User: The target is the UBC core domain of Caenorhabditis elegans ubiquitin-conjugating enzyme E2 25: TATDRLMKEIRDIHRSEHFKNGIYTFELEKEENLYQWWIKLHKVDEDSPLFEDMKKLKKDHNQDHLLFSFTFNEKFPCDPPFVRVVAPHINQGFVLGGGAICMELLTKQGWSSAYSIESCILQIAATLVKGRARISFDAKHTSTYSMARAQQSFKSLQQIHAKSGWY

The starting design is an 85-residue minibinder: SEAVLRELLRLLAKYARALIAEFSRVGDRENASSALIFLSYILDENDLELAKVYFRILNFFAAKIDSEAAERGKDEARRFIEENR

In silico complex, binder last:
């Protein structure tokens, strides 16, 4: 079942080298909701402009990660996760206006049930760098965006579930 | 610490077994099977932080069913985690 696969993915993530090395971290959004995850990406290619932006984000805004929301449905792993950037605001990098990420592997056509969620996380990181992603430090997209906008996005997620408005 | 981990896993296993028993009693074979698989993860776990994540996964199962034994297991594990932060 989707539940069985998600339990396996959570265990595999926590035992993986990249997770143990702090490349990303994992949280469930709520204790009772196995199907909604927070993924915090702490490192990307150290030579990338995006990583320099992330260092600035930490220094100036006390946020040490890029925050992603992963949402799963009951058909997982046959269906891909729905992935959104929640915070900070990212320009380019194949990130769409609502935070969805334009990657073929995240589409039903390009997804394979053999893909792990860890591989998705690592490929998202690589794709942001390849797509020349930059963090927006515009005042309207700063620390308020990273906390208040994340909360707003989660409130909108409940509305999206009710309205089926995924990007 | 190793002693904290061992006690937490014992409490989580107790919680998981209560859930398995109740799912089985009411005929929910899919959730009974999933919870049984998860018990095997608990019994083989050696990482305290992952064990705390396992508590949250058990709460996912607990939300699907009413069981006094599972609620006791939940409360006991929650209290232990809070006391050993």
């Amino acid at each position: 079942t989707a539940t069985d696969r998600l339990m396996k993915e959570i265990r595999d993530i926590h035992r993986s080298e990249h997770f143990k090395n702090g490349i990303y971290t994992f949280e469930l959004e709520k204790e009772e909701n196995l199907y909604q995850w927070w993924i915090k990406l702490h490192k990307v290619d150290e030579d990338s402009p995006l990583f320099e932006d992330m260092k600035k984000l930490k220094k100036d805004h006390n946020q040490d990660h890029l925050l992603f929301s992963f949402t799963f449905n009951e058909k997982f792993p046959c269906d891909p996760p729905f992935v959104r950037v929640v915070a900070p605001h990212i320009n380019q990098g194949f990130v769409l206006g609502g935070g969805a990420i334009c990657m073929e592997l995240l589409t039903k056509q390009g997804w394979s049930s053999a893909y792990s969620i860890e591989s998705c996380i690592l490929q998202i990181a690589a794709t942001l760098v390849k797509g020349r992603a930059r963090i927006s430090f515009d005042a309207k997209h700063t620390s308020t965006y990273s906390m208040a906008r994340a909360q707003q996005s989660f409130k909108s997620l409940q509305q999206i579930h009710a309205k089926s408005g995924w990007y | 610490s190793e002693a904290v981990l061992r006690e937490l896993l014992r409490l989580l296993a107790k919680y998981a077994r209560a859930l398995i028993a109740e799912f089985s009693r009411v005929g929910d074979r899919e959730n009974a099977s999933s919870a049984l698989i998860f018990l095997s993860y608990i019994l083989d776990e050696n990482d305290l932080e992952l064990a705390k994540v396992y508590f949250r996964i058990l709460n996912f199962f607990a939300a699907k069913i009413d069981s006094e034994a599972a609620e006791r297991g939940k409360d006991e594990a929650r209290r232990f985690i809070e006391e050993n932060r």

Where does it sit?

Advisor: It lies along the target helix running through T3, D4, M7, R11 and H14, and reaches the target loop from E31 to Y35. All structures and binding effects here are computed, not measured.

On binder helix 2, S34 hydrogen-bonds to target D4, while F38 and Y41 meet target M7. On helix 3, L50 lies against target R11 and H14, I57 and F61 touch M7, and F60 reaches the loop. Each step edits the incumbent, the best design so far.

User: What does Y41F+F60W+A62L do?

Advisor: Predicted affinity increases, and this becomes the incumbent. W60 keeps the phenylalanine's contacts with target T3, E32, L34 and Y35 and adds N33. F41 still lies against target M7, K8 and R11, while L62 makes no lasting contact. The larger ring at 60 may fill the space by the loop better, though no edit is isolated.

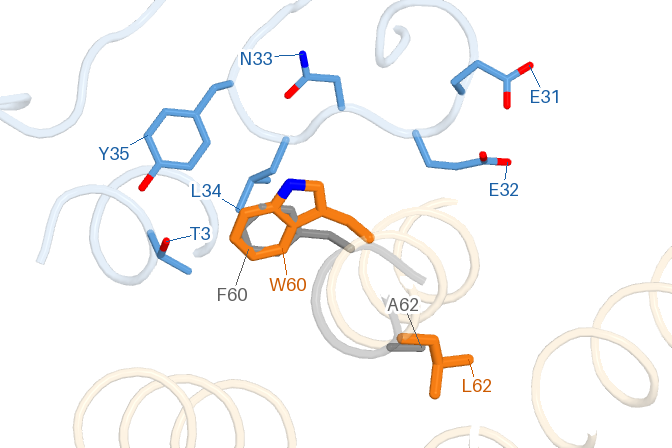
F60W and A62L with target T3 and E31 to Y35, showing old side chains in gray, new ones in orange and target residues in blue. Each close-up shows one of several predicted models, with close polar atoms joined by dashes; the text counts only contacts that most of the models share.

User: And I37E+A63K+E82D?

Advisor: The step is predicted to be neutral, so the incumbent stays. On helix 2, E37 keeps the isoleucine's contact with target M7 but loses D4, a like charge. K63 gains a salt bridge to target E32 and a hydrogen bond to the E31 backbone, while binder R56 loses its bridge to E32. D82 is off the interface. Gains and losses may cancel.

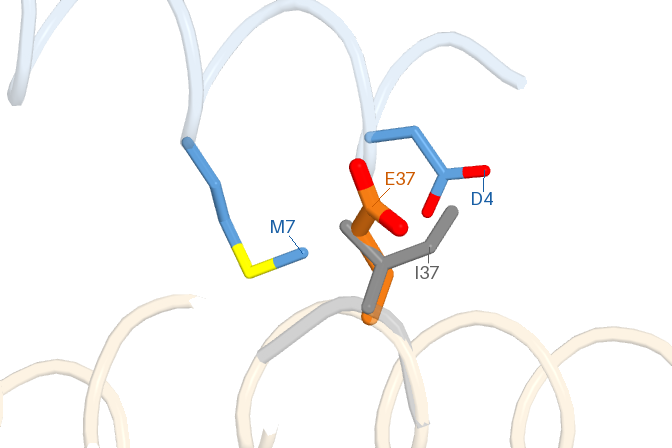
I37E with target D4 and M7.

User: What about I37Y+F41Y+D44M?

Advisor: Predicted affinity decreases. Both tyrosines keep their predecessors' partners on the target helix, and position 44 merely grazes target R11 instead of R15. The contacts do not explain the loss.

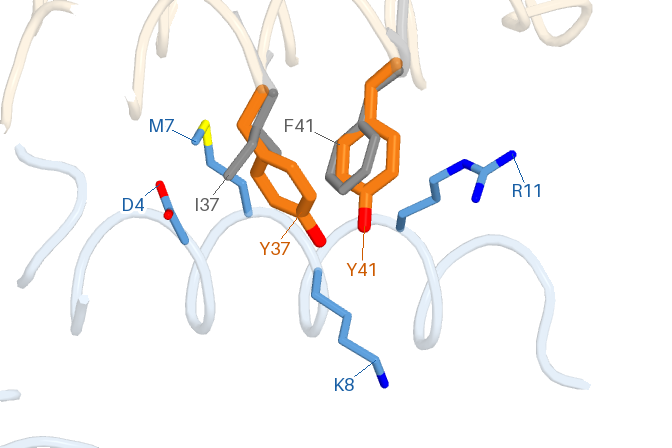
F41Y and I37Y with target D4, M7, K8 and R11.

User: How does S24E+F41Y+W60H fare?

Advisor: It is computed to be unfavorable. H60 retains target L34 and Y35 but gives up T3, E32 and N33, and Y41 loses target K8. E24 is away from the site. The smaller, more polar ring at 60 probably covers the loop less well, and new bonds from binder D44 and Y54 to target R11 do not make up the difference.

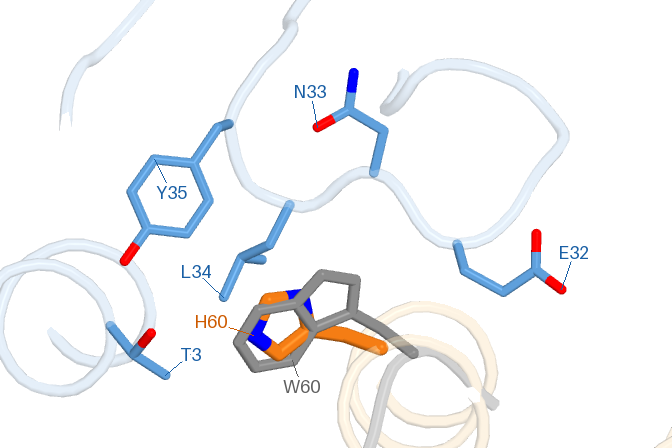
W60H with target T3 and E32 to Y35.

User: What happens with S34R+F41W+I57L+W60V?

Advisor: Predicted affinity decreases sharply. V60 keeps only target L34, L57 just brushes target M7 and L34 where isoleucine sat snugly, and binder I37 and F38 lose M7. W41 keeps the same partners. R34 forms a salt bridge with target D4, but that apparently cannot replace so much hydrophobic packing.

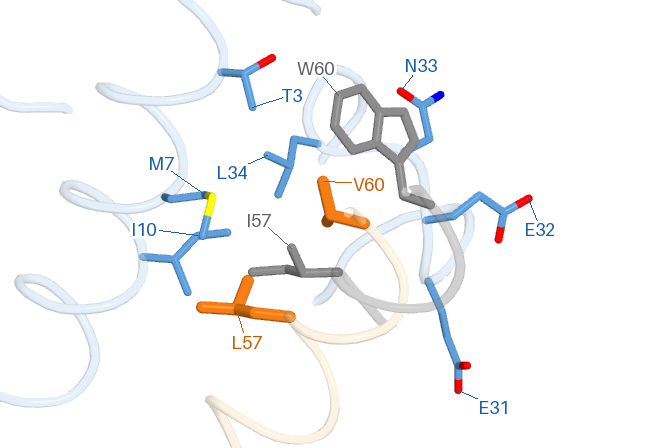
W60V and I57L with target T3, M7, I10 and E31 to L34.

User: And S34H+F41Y+N59S+W60H?

Advisor: This is predicted to be strongly deleterious. H34 adds a hydrogen bond to target T1, and H60 one to the target E32 backbone. However, H60 loses T3 and N33, S59 shifts from target E32 to E31, and binder R56 loses its salt bridge to E32. Extra hydrogen bonds seem a poor trade for the tryptophan's broad surface.

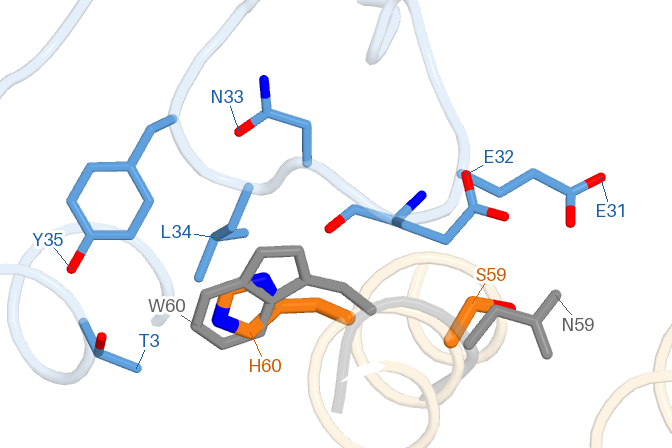
W60H and N59S with target T3 and E31 to Y35.

User: What does K14G+A35V+N46D+A63K give?

Advisor: Predicted affinity increases slightly, and all four edits carry forward. Where alanine has no stable contact, K63 hydrogen-bonds to the backbone of target E31 and E32, placing a positive charge by an acidic loop. Binder N59 also gains a hydrogen bond to E32, though I37 slips off target D4 and M7. Only K63 among the edited residues engages the target, but the others could act through the fold.

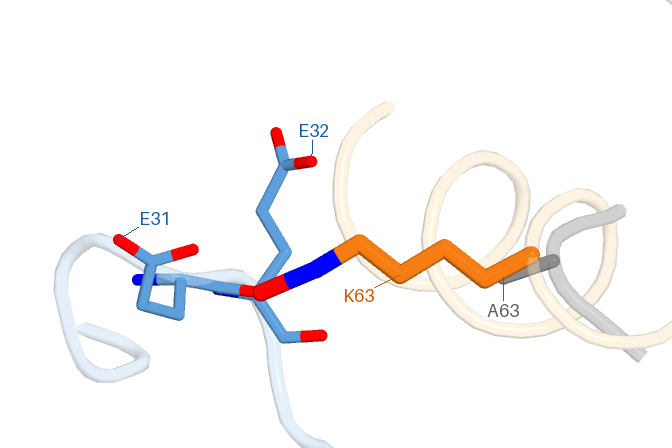
A63K with target E31 and E32.

User: How about R56K+W60Y?

Advisor: The pair is computed to be unfavorable. On helix 3, R56 forms a salt bridge with target E32 and a hydrogen bond to the E29 backbone; K56 makes neither, despite its equal charge. Y60 hydrogen-bonds to target T3 but loses N33, and binder N59 lets go of E32. Either edit could be loosening the hold on the loop.

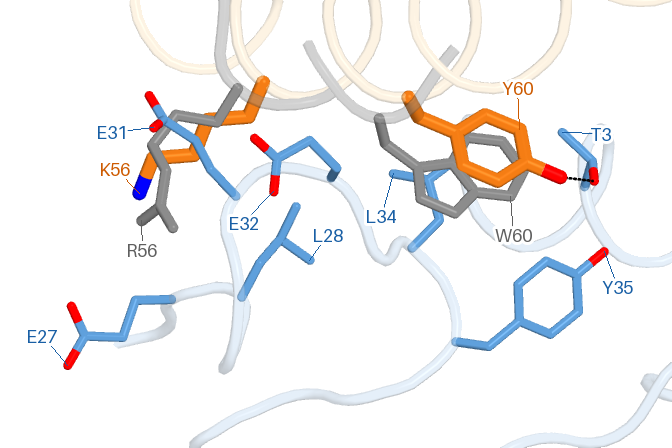
W60Y and R56K with target T3, L28, E31, E32, L34 and Y35.

User: What comes of S34Q+I37R?

Advisor: Predicted affinity decreases. R37 makes a salt bridge with target D4, which isoleucine only skims, but Q34 trades the serine's hydrogen bond to D4 for one to target T1. Binder E30 and F61 lose T1 and T3 respectively, so the longer side chains may unsettle the fit at the start of the target helix.

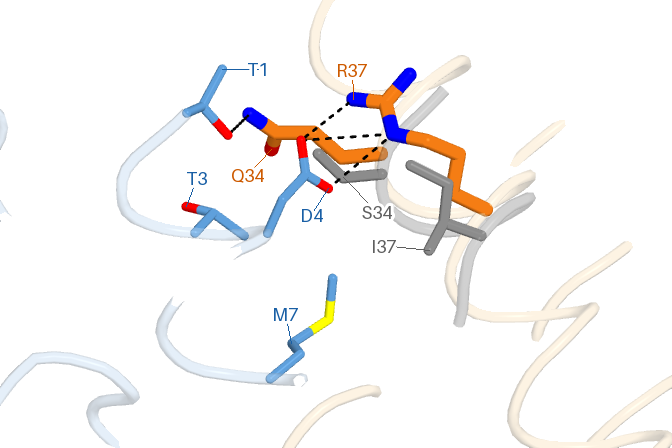
S34Q and I37R with target T1, T3, D4 and M7.

User: And F38E+F41W+Y54W?

Advisor: It is computed to be highly unfavorable. The binder has no reliable placement, so its new contacts cannot be read. In the incumbent, F38 and F41 cover target M7, and Y54 grazes target R11. A charge beside methionine, or the bulk of the tryptophans, could disrupt that patch.

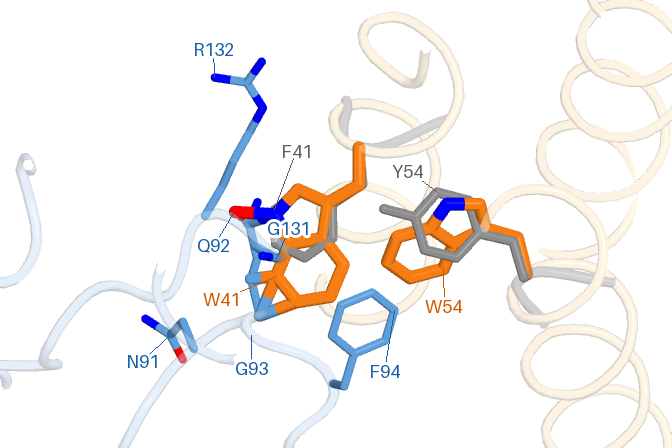
F41W and Y54W, with the old binder overlaid on the new pose, near target N91 to F94, G131 and R132.

User: What is the effect of N59H+W60Y?

Advisor: It is predicted to be deleterious. H59 still touches target E32 but lacks the asparagine's hydrogen bond, and Y60 keeps only target L34 of the tryptophan's partners. Reduced coverage of the loop is again a plausible cause.

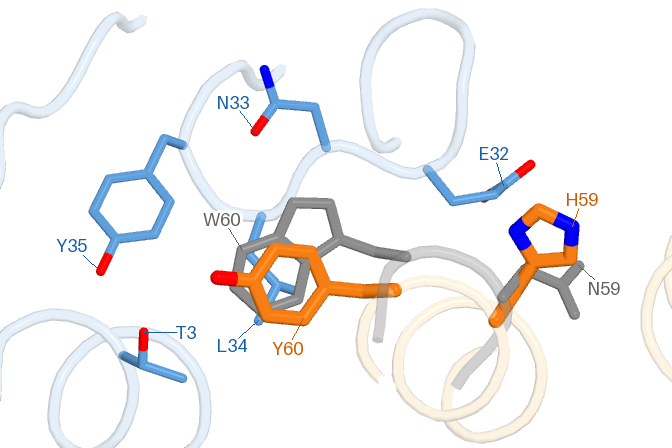
W60Y and N59H with target T3 and E32 to Y35.

User: What about F38L+R56Y+K63E+E71Q?

Advisor: Predicted affinity is essentially unchanged, and the incumbent stays. L38 touches target M7 as phenylalanine does. Y56 meets target E31 but loses the salt bridge to E32, E63 brings a like charge near E32, and Q71 is off the interface. In possible compensation, binder K74 bridges to E32 and I37 regains target D4 and M7.

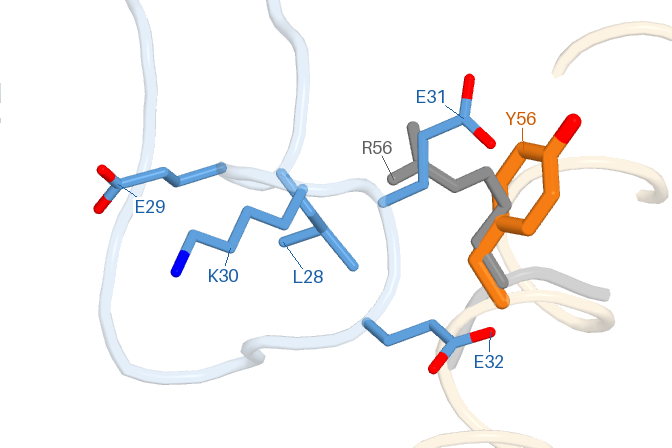
R56Y with target L28 to E32.

User: How does F41Y+W60H+K63S compare?

Advisor: Predicted affinity decreases. Y41 keeps the same partners, but H60 loses target T3, E32 and N33, and S63 touches E32 without the lysine's backbone hydrogen bonds. Binder R56 also loses its salt bridge, so the cost seems to lie at the target loop.

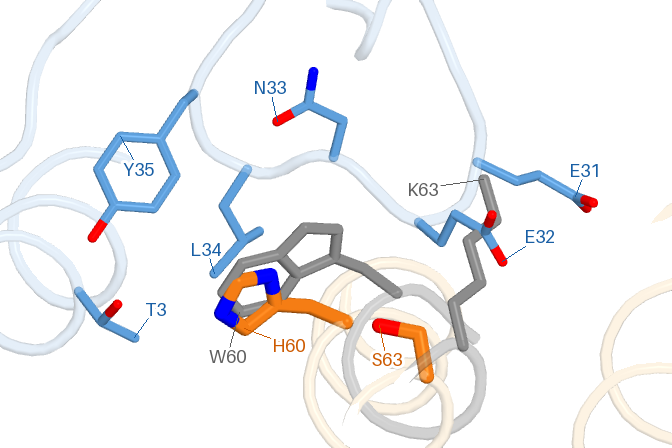
W60H and K63S with target T3 and E31 to Y35.

User: And L48E+W60H+F61L+K63A?

Advisor: This step is predicted to be severely deleterious. No trustworthy binding arrangement emerges. L48 has no regular target contact in the incumbent, but W60 and K63 hold the target loop and F61 rests on target T3 and M7. Shrinking these together may remove too much of helix 3's grip.

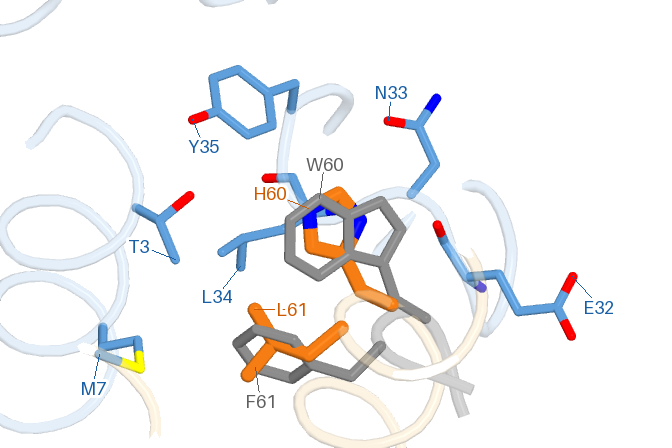
W60H and F61L with target T3, M7 and E32 to Y35.

User: What does F38I+L50F+I57F do?

Advisor: Predicted affinity decreases greatly. Yet F50 adds target I10 and F26, F57 adds target I10 and L28, and I38 keeps M7. Elsewhere, binder F41 loses target K8, and R56 loses packing against L28 and E32. The bigger rings may displace their neighbors, or the beta-branched I38 may fit poorly; the contacts alone do not explain so large a drop.

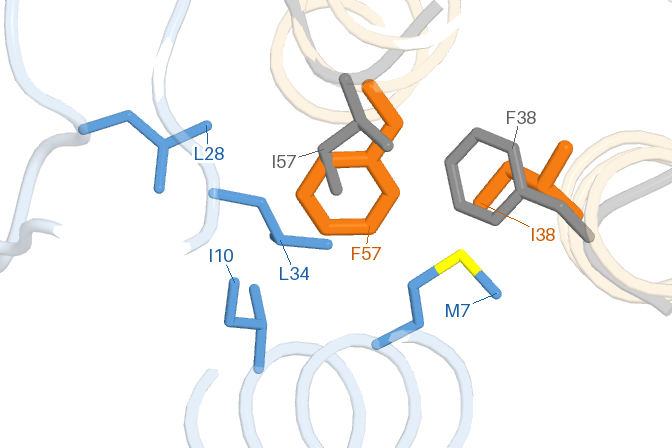
I57F and F38I with target M7, I10, L28 and L34.

User: How about F38L+G73S?

Advisor: The pair is predicted to be beneficial and is carried forward. L38 preserves the contact with target M7, and its neighbor I37 regains target D4 and M7, though R56 loses target L28. S73 has no lasting target contact, but replacing glycine may steady helix 4. F38L also appears in a neutral step, so the credit remains uncertain.

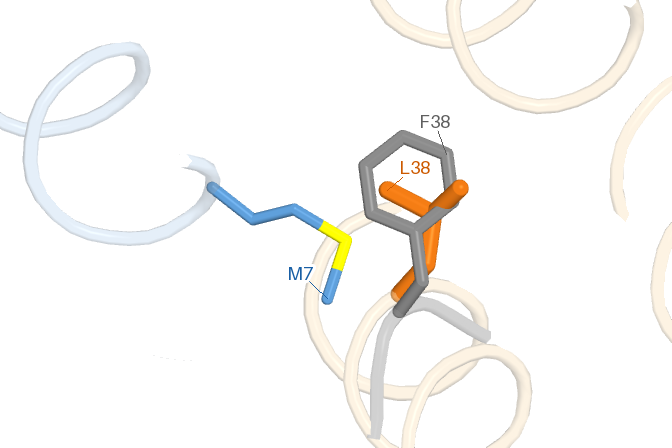
F38L with target M7.

User: Which design is best overall?

Advisor: The incumbent, carrying K14G+A35V+F38L+Y41F+N46D+F60W+A62L+A63K+G73S, has a confidently modelled interface and much higher predicted affinity than the start: SEAVLRELLRLLAGYARALIAEFSRVGDRENASSVLILLSFILDEDDLELAKVYFRILNWFLKKIDSEAAERSKDEARRFIEENR

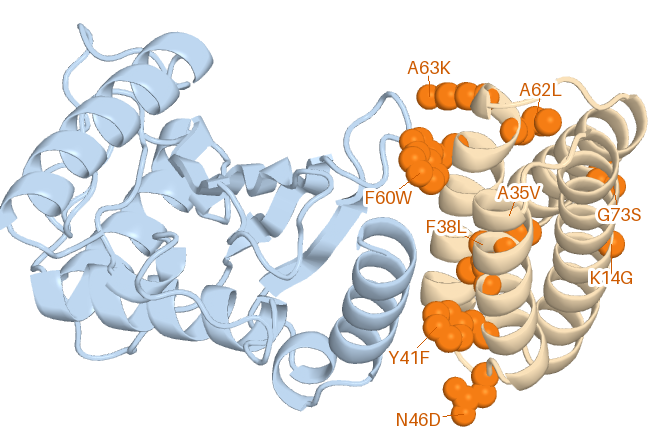
The final complex, with the target in pale blue, the binder in pale orange and side chains that differ from the start as orange spheres.

User: What does this target want from a binder?

Advisor: The predictions favor a hydrophobic patch around target M7, built from aliphatic I37, L38 and I57 and aromatic F41 and F61. Binder L50 extends it toward target R11 and H14, and the small, polar S34 hydrogen-bonds to target D4. At the target loop, they favor tryptophan at binder position 60, spanning target T3 and E32 to Y35. Polar N59 and positive R56 and K63 suit the target's acidic E31 and E32, although one neutral step replaces both of those charges.

They disfavor smaller residues at 60: every step replacing W60 lowers predicted affinity, though always alongside other edits. They also disfavor combinations that enlarge 34, put a charge at 38, place tyrosine or tryptophan at 41, or crowd 50 and 57 with rings. New polar bonds seldom appear to repay lost packing around target M7 and the loop.